# Fitting a nanobody to a Collinsella nucleotidyltransferase domain protein

How can a binder suit a surface where acidic side chains lie among basic ones and patches of hydrocarbon? Covering a charge costs it water, so it needs a polar partner, while nonpolar patches call for a matching shape. A nanobody faces this problem on the polymerase beta nucleotidyltransferase domain-containing protein from Collinsella.

Target sequence: MSDKVDAILKKSIDDVARDVPGYRSVLTRREAIAVARRVLALFPVTAAALFGSFARGEQTDKSDLDFLISFSPSARAGDVEDVRVALEYATGRGVDVVSTLDGQSRQFRDSATRDGVKILG

Starting nanobody: QVQLQESGGGLVQAGGSLRLSCAASGTISIILSMGWYRQAPGKEREFVATITQGGRTRYADSVKGRFTISRDNAKNTVYLQMNSLKPEDTAVYYCAVLVLNGIITRYWGQGTQVTVSS

Backbone model:
Amino acid sequence: MSDKVDAILKKSIDDVARDVPGYRSVLTRREAIAVARRVLALFPVTAAALFGSFARGEQTDKSDLDFLISFSPSARAGDVEDVRVALEYATGRGVDVVSTLDGQSRQFRDSATRDGVKILG
Amino acid sequence: QVQLQESGGGLVQAGGSLRLSCAASGTISIILSMGWYRQAPGKEREFVATITQGGRTRYADSVKGRFTISRDNAKNTVYLQMNSLKPEDTAVYYCAVLVLNGIITRYWGQGTQVTVSS
């Protein structure tokens, strides 16, 4: 029983982020960064950047959020998906999390490098 | 508390198919996602596939086009249809469910063995 259960967050996402503009309904880059900073503080993340349409200010109401996230060596299996799910909940948007640029298309790598906006780290 | 019951593993020849199931029961508030991970001997547990309550899916590159994740919300059950199986798919497959009840908790299944012979 206890070996099969992890409390991946010990605090409520609502409690740490509900006072942030854009919580559950992110529309702008500024909102995305502010909400993500609060959520990512709950995870073993050493660095994070926003990229893609939100980083360029070209987002629409259908745009996903794109994050490049570096994890500490203490990160466990599932942390990437847990971060993605938590960010989707907190932003109200579809979220992609990339932990490495290796294996990504050239267009993707160029976009992440050119457009990345630092969140933390 | 949430209990997970996995089934559907076994021995299959390369090129074959298996369907895994994982049913969640117990005191469940909001399921944020259901998914599958796998662990081969001597390797780290790795992501396979996930599906949200709204039906958004994600797959590891190594299984895209061969595996399909789906869920039955009425039964709180997630499925993994595994087609065109390869020996490198051999692993213990673990169901994982993320539940929001104030905090976020991950529940793991006990694992079901999948063995793909050449």

All structures and binding effects here come from computation rather than experiment. Residues are numbered sequentially along each chain, without an antibody scheme. Every swap is in the nanobody, and each variant is compared with the baseline, the best design so far.

## p.Arg58His

What happens when histidine replaces this CDR2 arginine?

Result: The swap is predicted to be harmless but no improvement, so the baseline stays. Arg58 forms a salt bridge with target Glu81 while lying near the positive target Arg84. His58 gives up the bridge and rests against Arg84, so lost attraction and relieved repulsion may cancel.

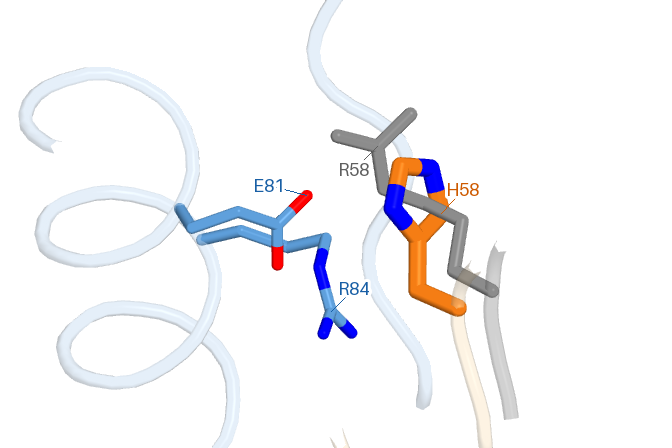
The p.Arg58His swap, with the old side chain gray, the new one orange, and target Glu81 and Arg84 blue. The close-ups each come from a single predicted structure, whose polar contacts are dashed; the text follows the consensus of the predictions, so the two can differ.

## p.Thr50Trp

How does tryptophan fare in place of a small CDR2 threonine?

Result: The predicted effect is negative, and Thr50 is kept. Threonine lies against target Glu81, whereas the variant cannot be placed reliably. The large ring may not fit, though no trustworthy contacts confirm this.

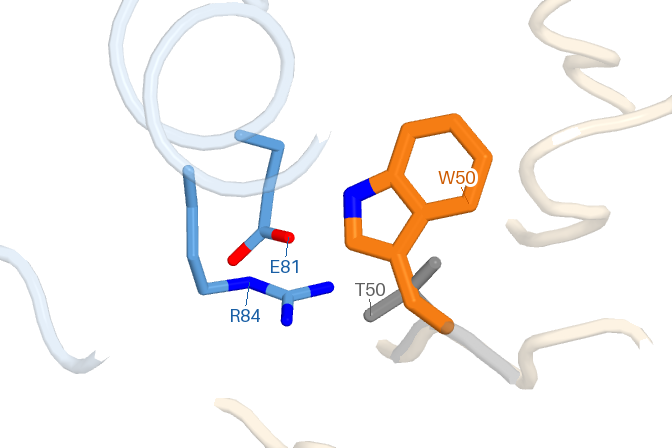
The p.Thr50Trp variant overlaid on the earlier pose, beside target Glu81 and Arg84.

## p.Leu100Asn

What follows when a CDR3 leucine becomes a polar asparagine?

Result: The modelled interaction gets stronger, and this variant becomes the baseline. Leu100 leans on target Tyr89, which Asn100 only grazes. Elsewhere, binder Ser33, Arg58 and Trp108 gain contacts with target Val85, Arg84 and Ala77, respectively. The benefit may come from this wider settling of the interface.

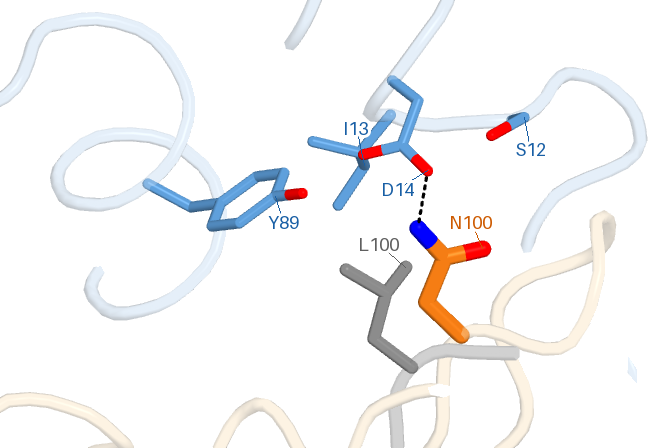
The p.Leu100Asn swap with target Ser12, Ile13, Asp14 and Tyr89.

## p.Arg56His

What does histidine do at position 56 of CDR2?

Result: It is predicted to weaken binding and is dropped. Arg56 makes salt bridges with target Asp64, Glu88 and Asp96 and touches Gly94. His56 offers just a hydrogen bond to Glu88. Shorter and mostly uncharged, it probably cannot serve the whole acidic cluster.

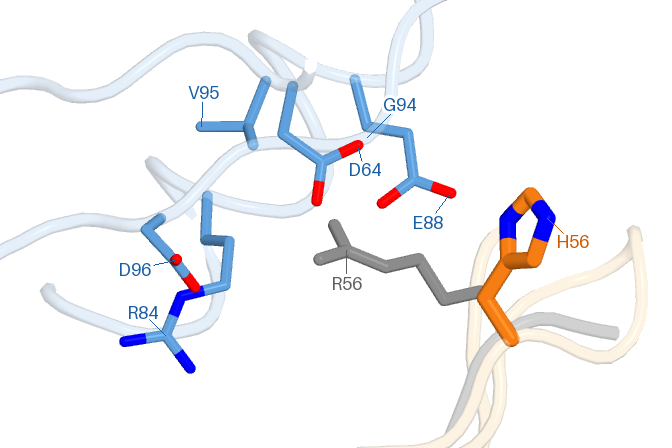
The p.Arg56His swap among target Asp64, Arg84, Glu88 and Asp96.

## p.Arg56Lys

How does lysine, another positive residue, compare there?

Result: This swap is computed to be unfavorable, so Arg56 remains. Lys56 pairs with target Glu88 and still sits near Arg84, but loses Asp64 and Asp96. Charge alone seems insufficient: arginine's broad guanidinium group can span carboxylates more readily than lysine's amine.

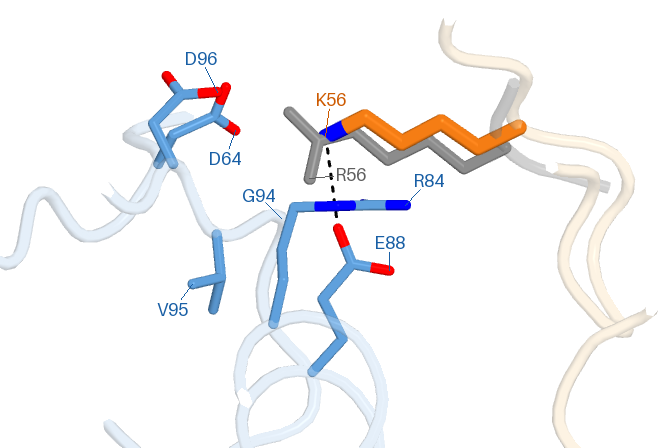
The p.Arg56Lys swap among target Asp64, Arg84, Glu88 and Asp96.

## p.Thr52His

What is the effect of a histidine ring at CDR2 position 52?

Result: The swap is predicted to be harmful and is set aside. Thr52 only brushes target Arg84, Val85 and Glu88. His52 presses on Val85, while binder Ile103 gains target Lys10 and binder Trp108 loses target Ala77. These mixed changes do not clearly explain the outcome.

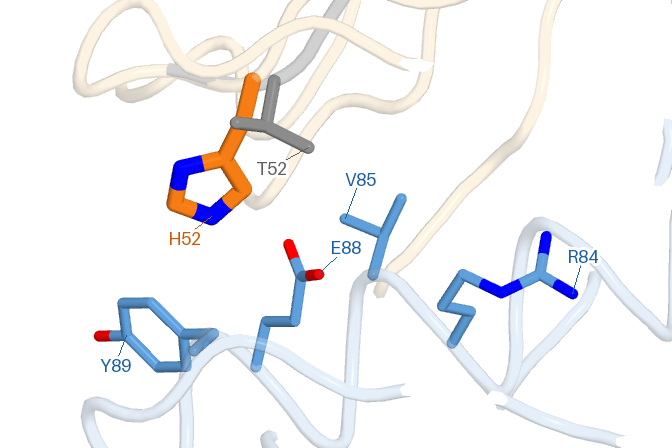
The p.Thr52His swap near target Arg84, Val85, Glu88 and Tyr89.

## p.Ile104Leu

Does moving a side-chain branch in CDR3 matter?

Result: The swap is predicted to strengthen binding, and Leu104 joins the baseline. Both isomers touch target Leu9 and Ile13, but leucine also reaches Phe43, and its backbone hydrogen bond is with Lys11 rather than Leu9. Branching farther from the backbone appears to suit this hydrophobic patch.

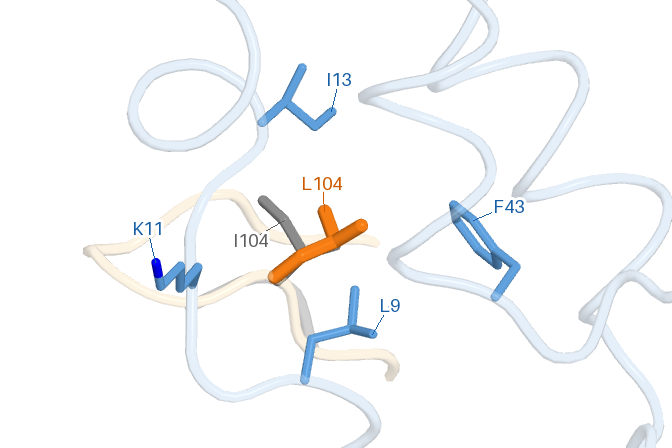
The p.Ile104Leu swap with target Leu9, Lys11, Ile13 and Phe43.

## p.Asn100His and p.Tyr107Ser

How do these CDR3 swaps behave together?

Result: The modelled interaction gets much weaker, and neither is kept. In the current baseline, Asn100 hydrogen-bonds to target Asp14; His100 lies against target Tyr89 instead. Tyr107 covers target Val5, whereas Ser107 finds no lasting partner. Either loss could matter, and their effects cannot be separated.

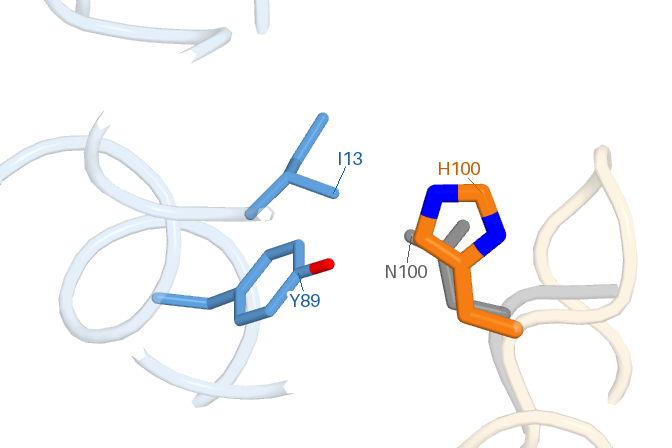
The p.Asn100His swap near target Ile13 and Tyr89, with the old binder overlaid on the new pose.

## p.Leu104Tyr

What if CDR3 position 104 turns aromatic?

Result: The predicted effect is strongly negative, so Leu104 stays. Tyr104 retains target Phe43 but trades Leu9, Ile13 and the backbone bond to Lys11 for Leu42 and Ala86. The nanobody shifts, and its Arg56 loses target Asp64 and Asp96. Accommodating the larger ring probably pulls other contacts out of register.

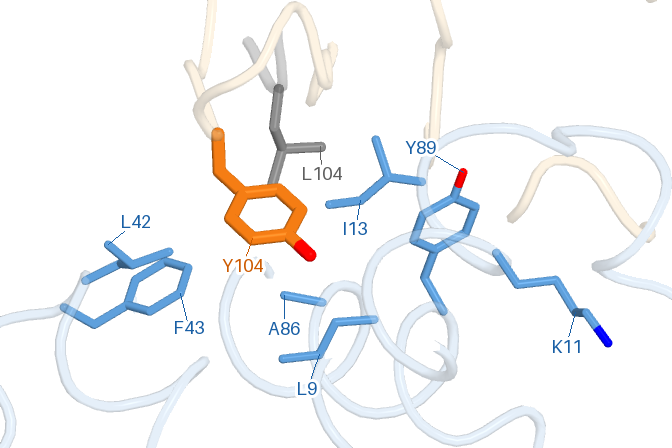
The p.Leu104Tyr swap with target Leu9, Ile13, Leu42, Phe43 and Ala86.

## p.Thr50Lys

How does a positive charge fare at CDR2 position 50?

Result: Lysine is computed to be highly unfavorable and is discarded. Thr50 hydrogen-bonds to target Glu81. Lys50 forms a salt bridge there and touches Val85, but approaches the positive Arg84, while binder Arg56 loses target Asp64 and Gly94. Together with the tryptophan variant, this suggests that room is limited.

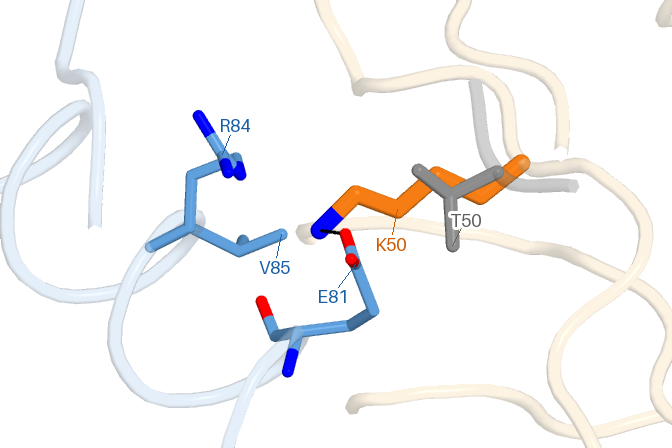
The p.Thr50Lys swap facing target Glu81, Arg84 and Val85.

## p.Thr105Leu

What comes of making this CDR3 residue more hydrophobic?

Result: Predicted binding is essentially unchanged, and the baseline keeps Thr105. Threonine skims target Val5 and Ala7, and leucine sits firmly against both. Added contact here apparently brings little net benefit.

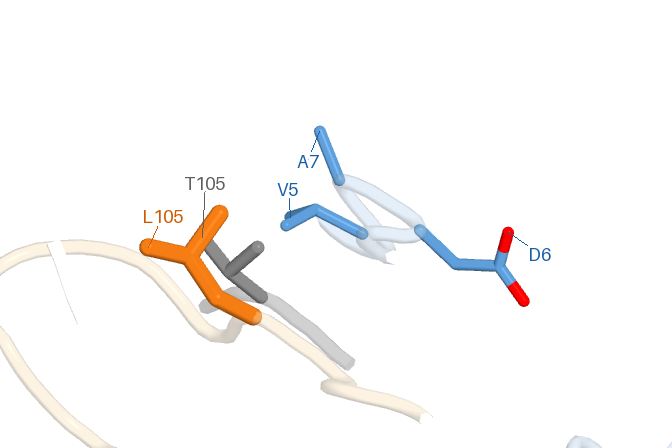
The p.Thr105Leu swap alongside target Val5, Asp6 and Ala7.

## p.Ser33Tyr

What happens when a CDR1 serine grows into tyrosine?

Result: The predicted effect is neutral, and the swap is not adopted. Ser33 touches target Val85; Tyr33 adds Glu81 and a hydrogen bond to Asp82. Losses elsewhere may offset this, including hydrogen bonds from binder Gly102 and Arg106 to the target backbone.

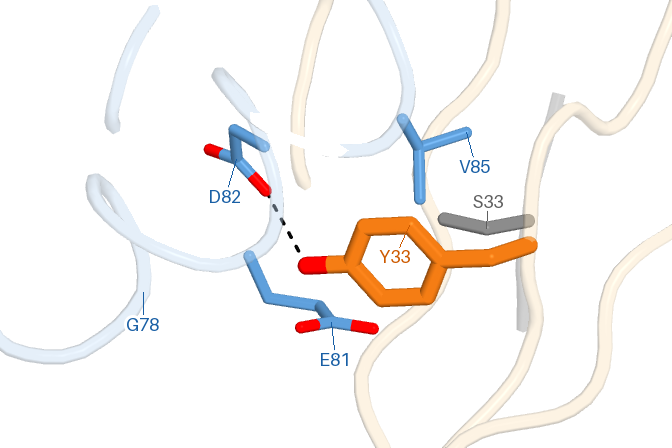
The p.Ser33Tyr swap with target Gly78, Glu81, Asp82 and Val85.

## p.Arg106Met

How does methionine compare with arginine at this CDR3 position?

Result: It is predicted to be very harmful, and Arg106 is retained. Arginine forms salt bridges with target Asp6, Asp79 and Asp82 and hydrogen-bonds to the backbone of Ala77 and Gly78. The variant has no dependable modelled placement, plausibly because these acids lose their countercharge.

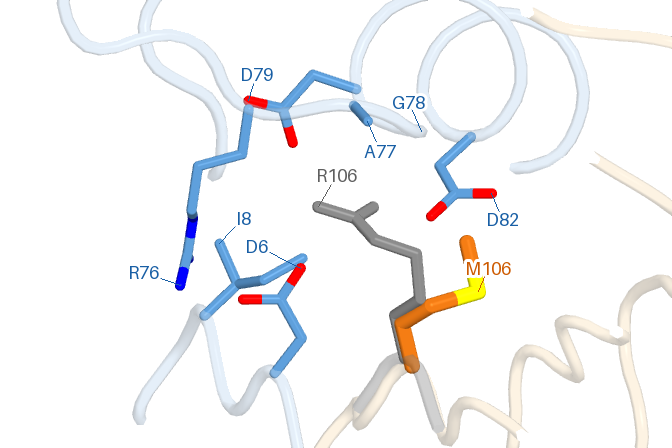
The p.Arg106Met variant overlaid on the earlier pose, with target Asp6, Ala77, Gly78, Asp79 and Asp82.

## p.Ser33Gly and p.Gly102Asp

What if CDR1 gains a glycine while CDR3 exchanges one for aspartate?

Result: The pair is predicted to be helpful, and both enter the baseline. Gly33 largely withdraws from target Val85, and Asp102 preserves glycine's backbone hydrogen bond with target Ser12. Binder Leu32 gains target Ile13, and binder Thr50 and Thr52 gain hydrogen bonds to target Arg84 and Glu88, respectively, although some other contacts lapse. This readjustment may explain the gain, but neither swap can be credited alone.

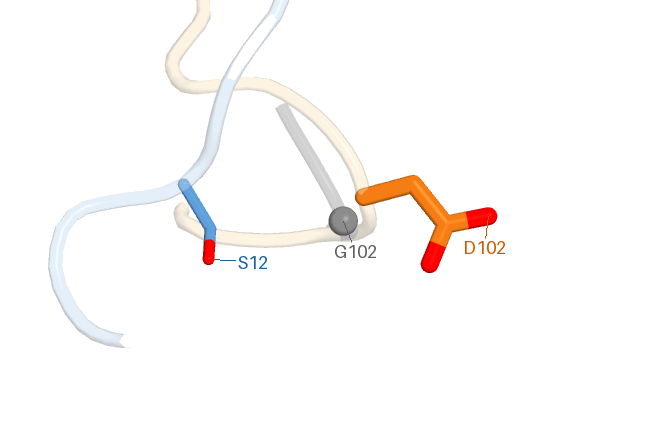
The p.Gly102Asp swap beside target Ser12.

## p.Gly33Leu

How does leucine fare at that CDR1 position?

Result: It is predicted to weaken binding greatly, so Gly33 stays. Glycine scarcely meets target Val85, while Leu33 contacts both Val85 and Glu81. However, the contacts just gained by binder Leu32, Thr50 and Thr52 disappear, which may be the cost. Size alone is a poor explanation, since tyrosine is tolerated in an earlier baseline.

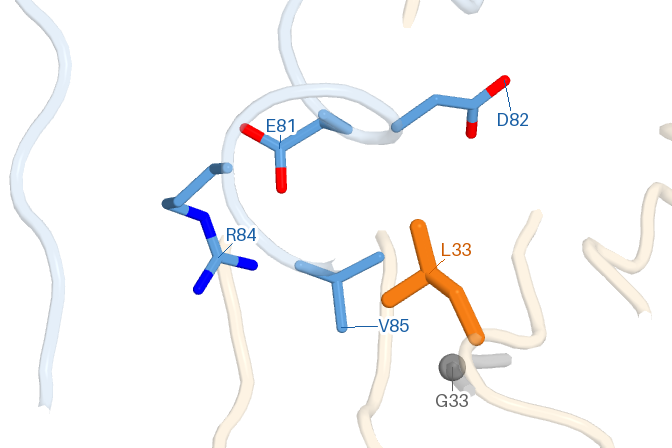
The p.Gly33Leu swap with target Glu81, Asp82, Arg84 and Val85.

## p.Arg106Gln

What does a polar amide do at CDR3 position 106?

Result: Glutamine is computed to be very unfavorable, leaving the baseline unchanged. Arg106 bridges target Asp6, Asp79 and Asp82, whereas this variant's position on the target is uncertain. As with methionine, the likely problem is the missing charge, which hydrogen bonding seems unable to replace.

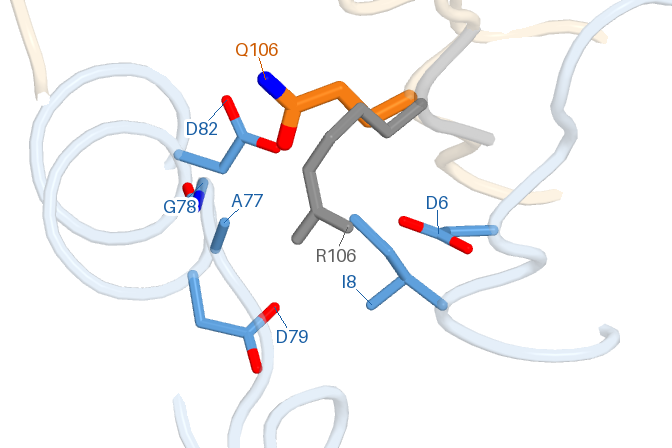
The p.Arg106Gln variant overlaid on the earlier pose, with target Asp6, Asp79 and Asp82.

## What this target wants from a binder

The best design carries p.Ser33Gly, p.Leu100Asn, p.Gly102Asp and p.Ile104Leu. Its predicted binding is far better than that of the starting nanobody, and its interface is modelled with confidence.

Final nanobody: QVQLQESGGGLVQAGGSLRLSCAASGTISIILGMGWYRQAPGKEREFVATITQGGRTRYADSVKGRFTISRDNAKNTVYLQMNSLKPEDTAVYYCAVLVNNDILTRYWGQGTQVTVSS

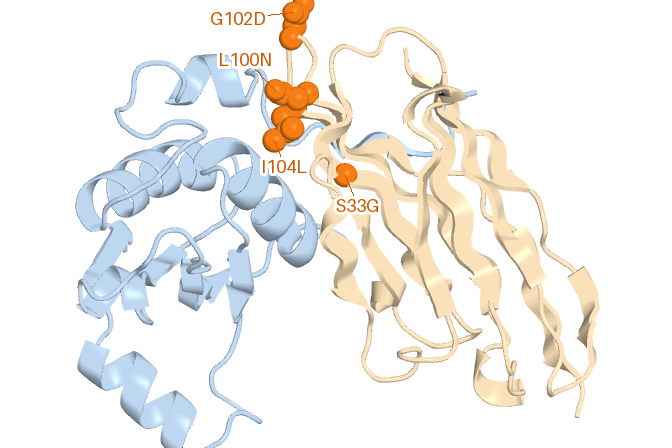
The whole final complex, with the target pale blue, the binder pale orange and the changed side chains as orange spheres.

The predictions favor arginine at binder positions 56 and 106, each facing an acidic cluster, and leucine at 104 against target Ile13 and Phe43. They favor compact threonines at 50 and 52, hydrogen-bonding to the helix that bears target Glu81, Arg84 and Glu88, and asparagine at 100 beside target Asp14. Binder Gly33 and Asp102 are supported only as a pair. Backbone hydrogen bonds from binder positions 102, 104 and 108 hold the target's N-terminal stretch in the model.

The predictions argue against neutral residues at 106, histidine or lysine at 56, tyrosine at 104, larger side chains at 50 and 52, leucine at 33, and His100 combined with Ser107. They favor preserving the surrounding network of contacts over simply adding contact at one position.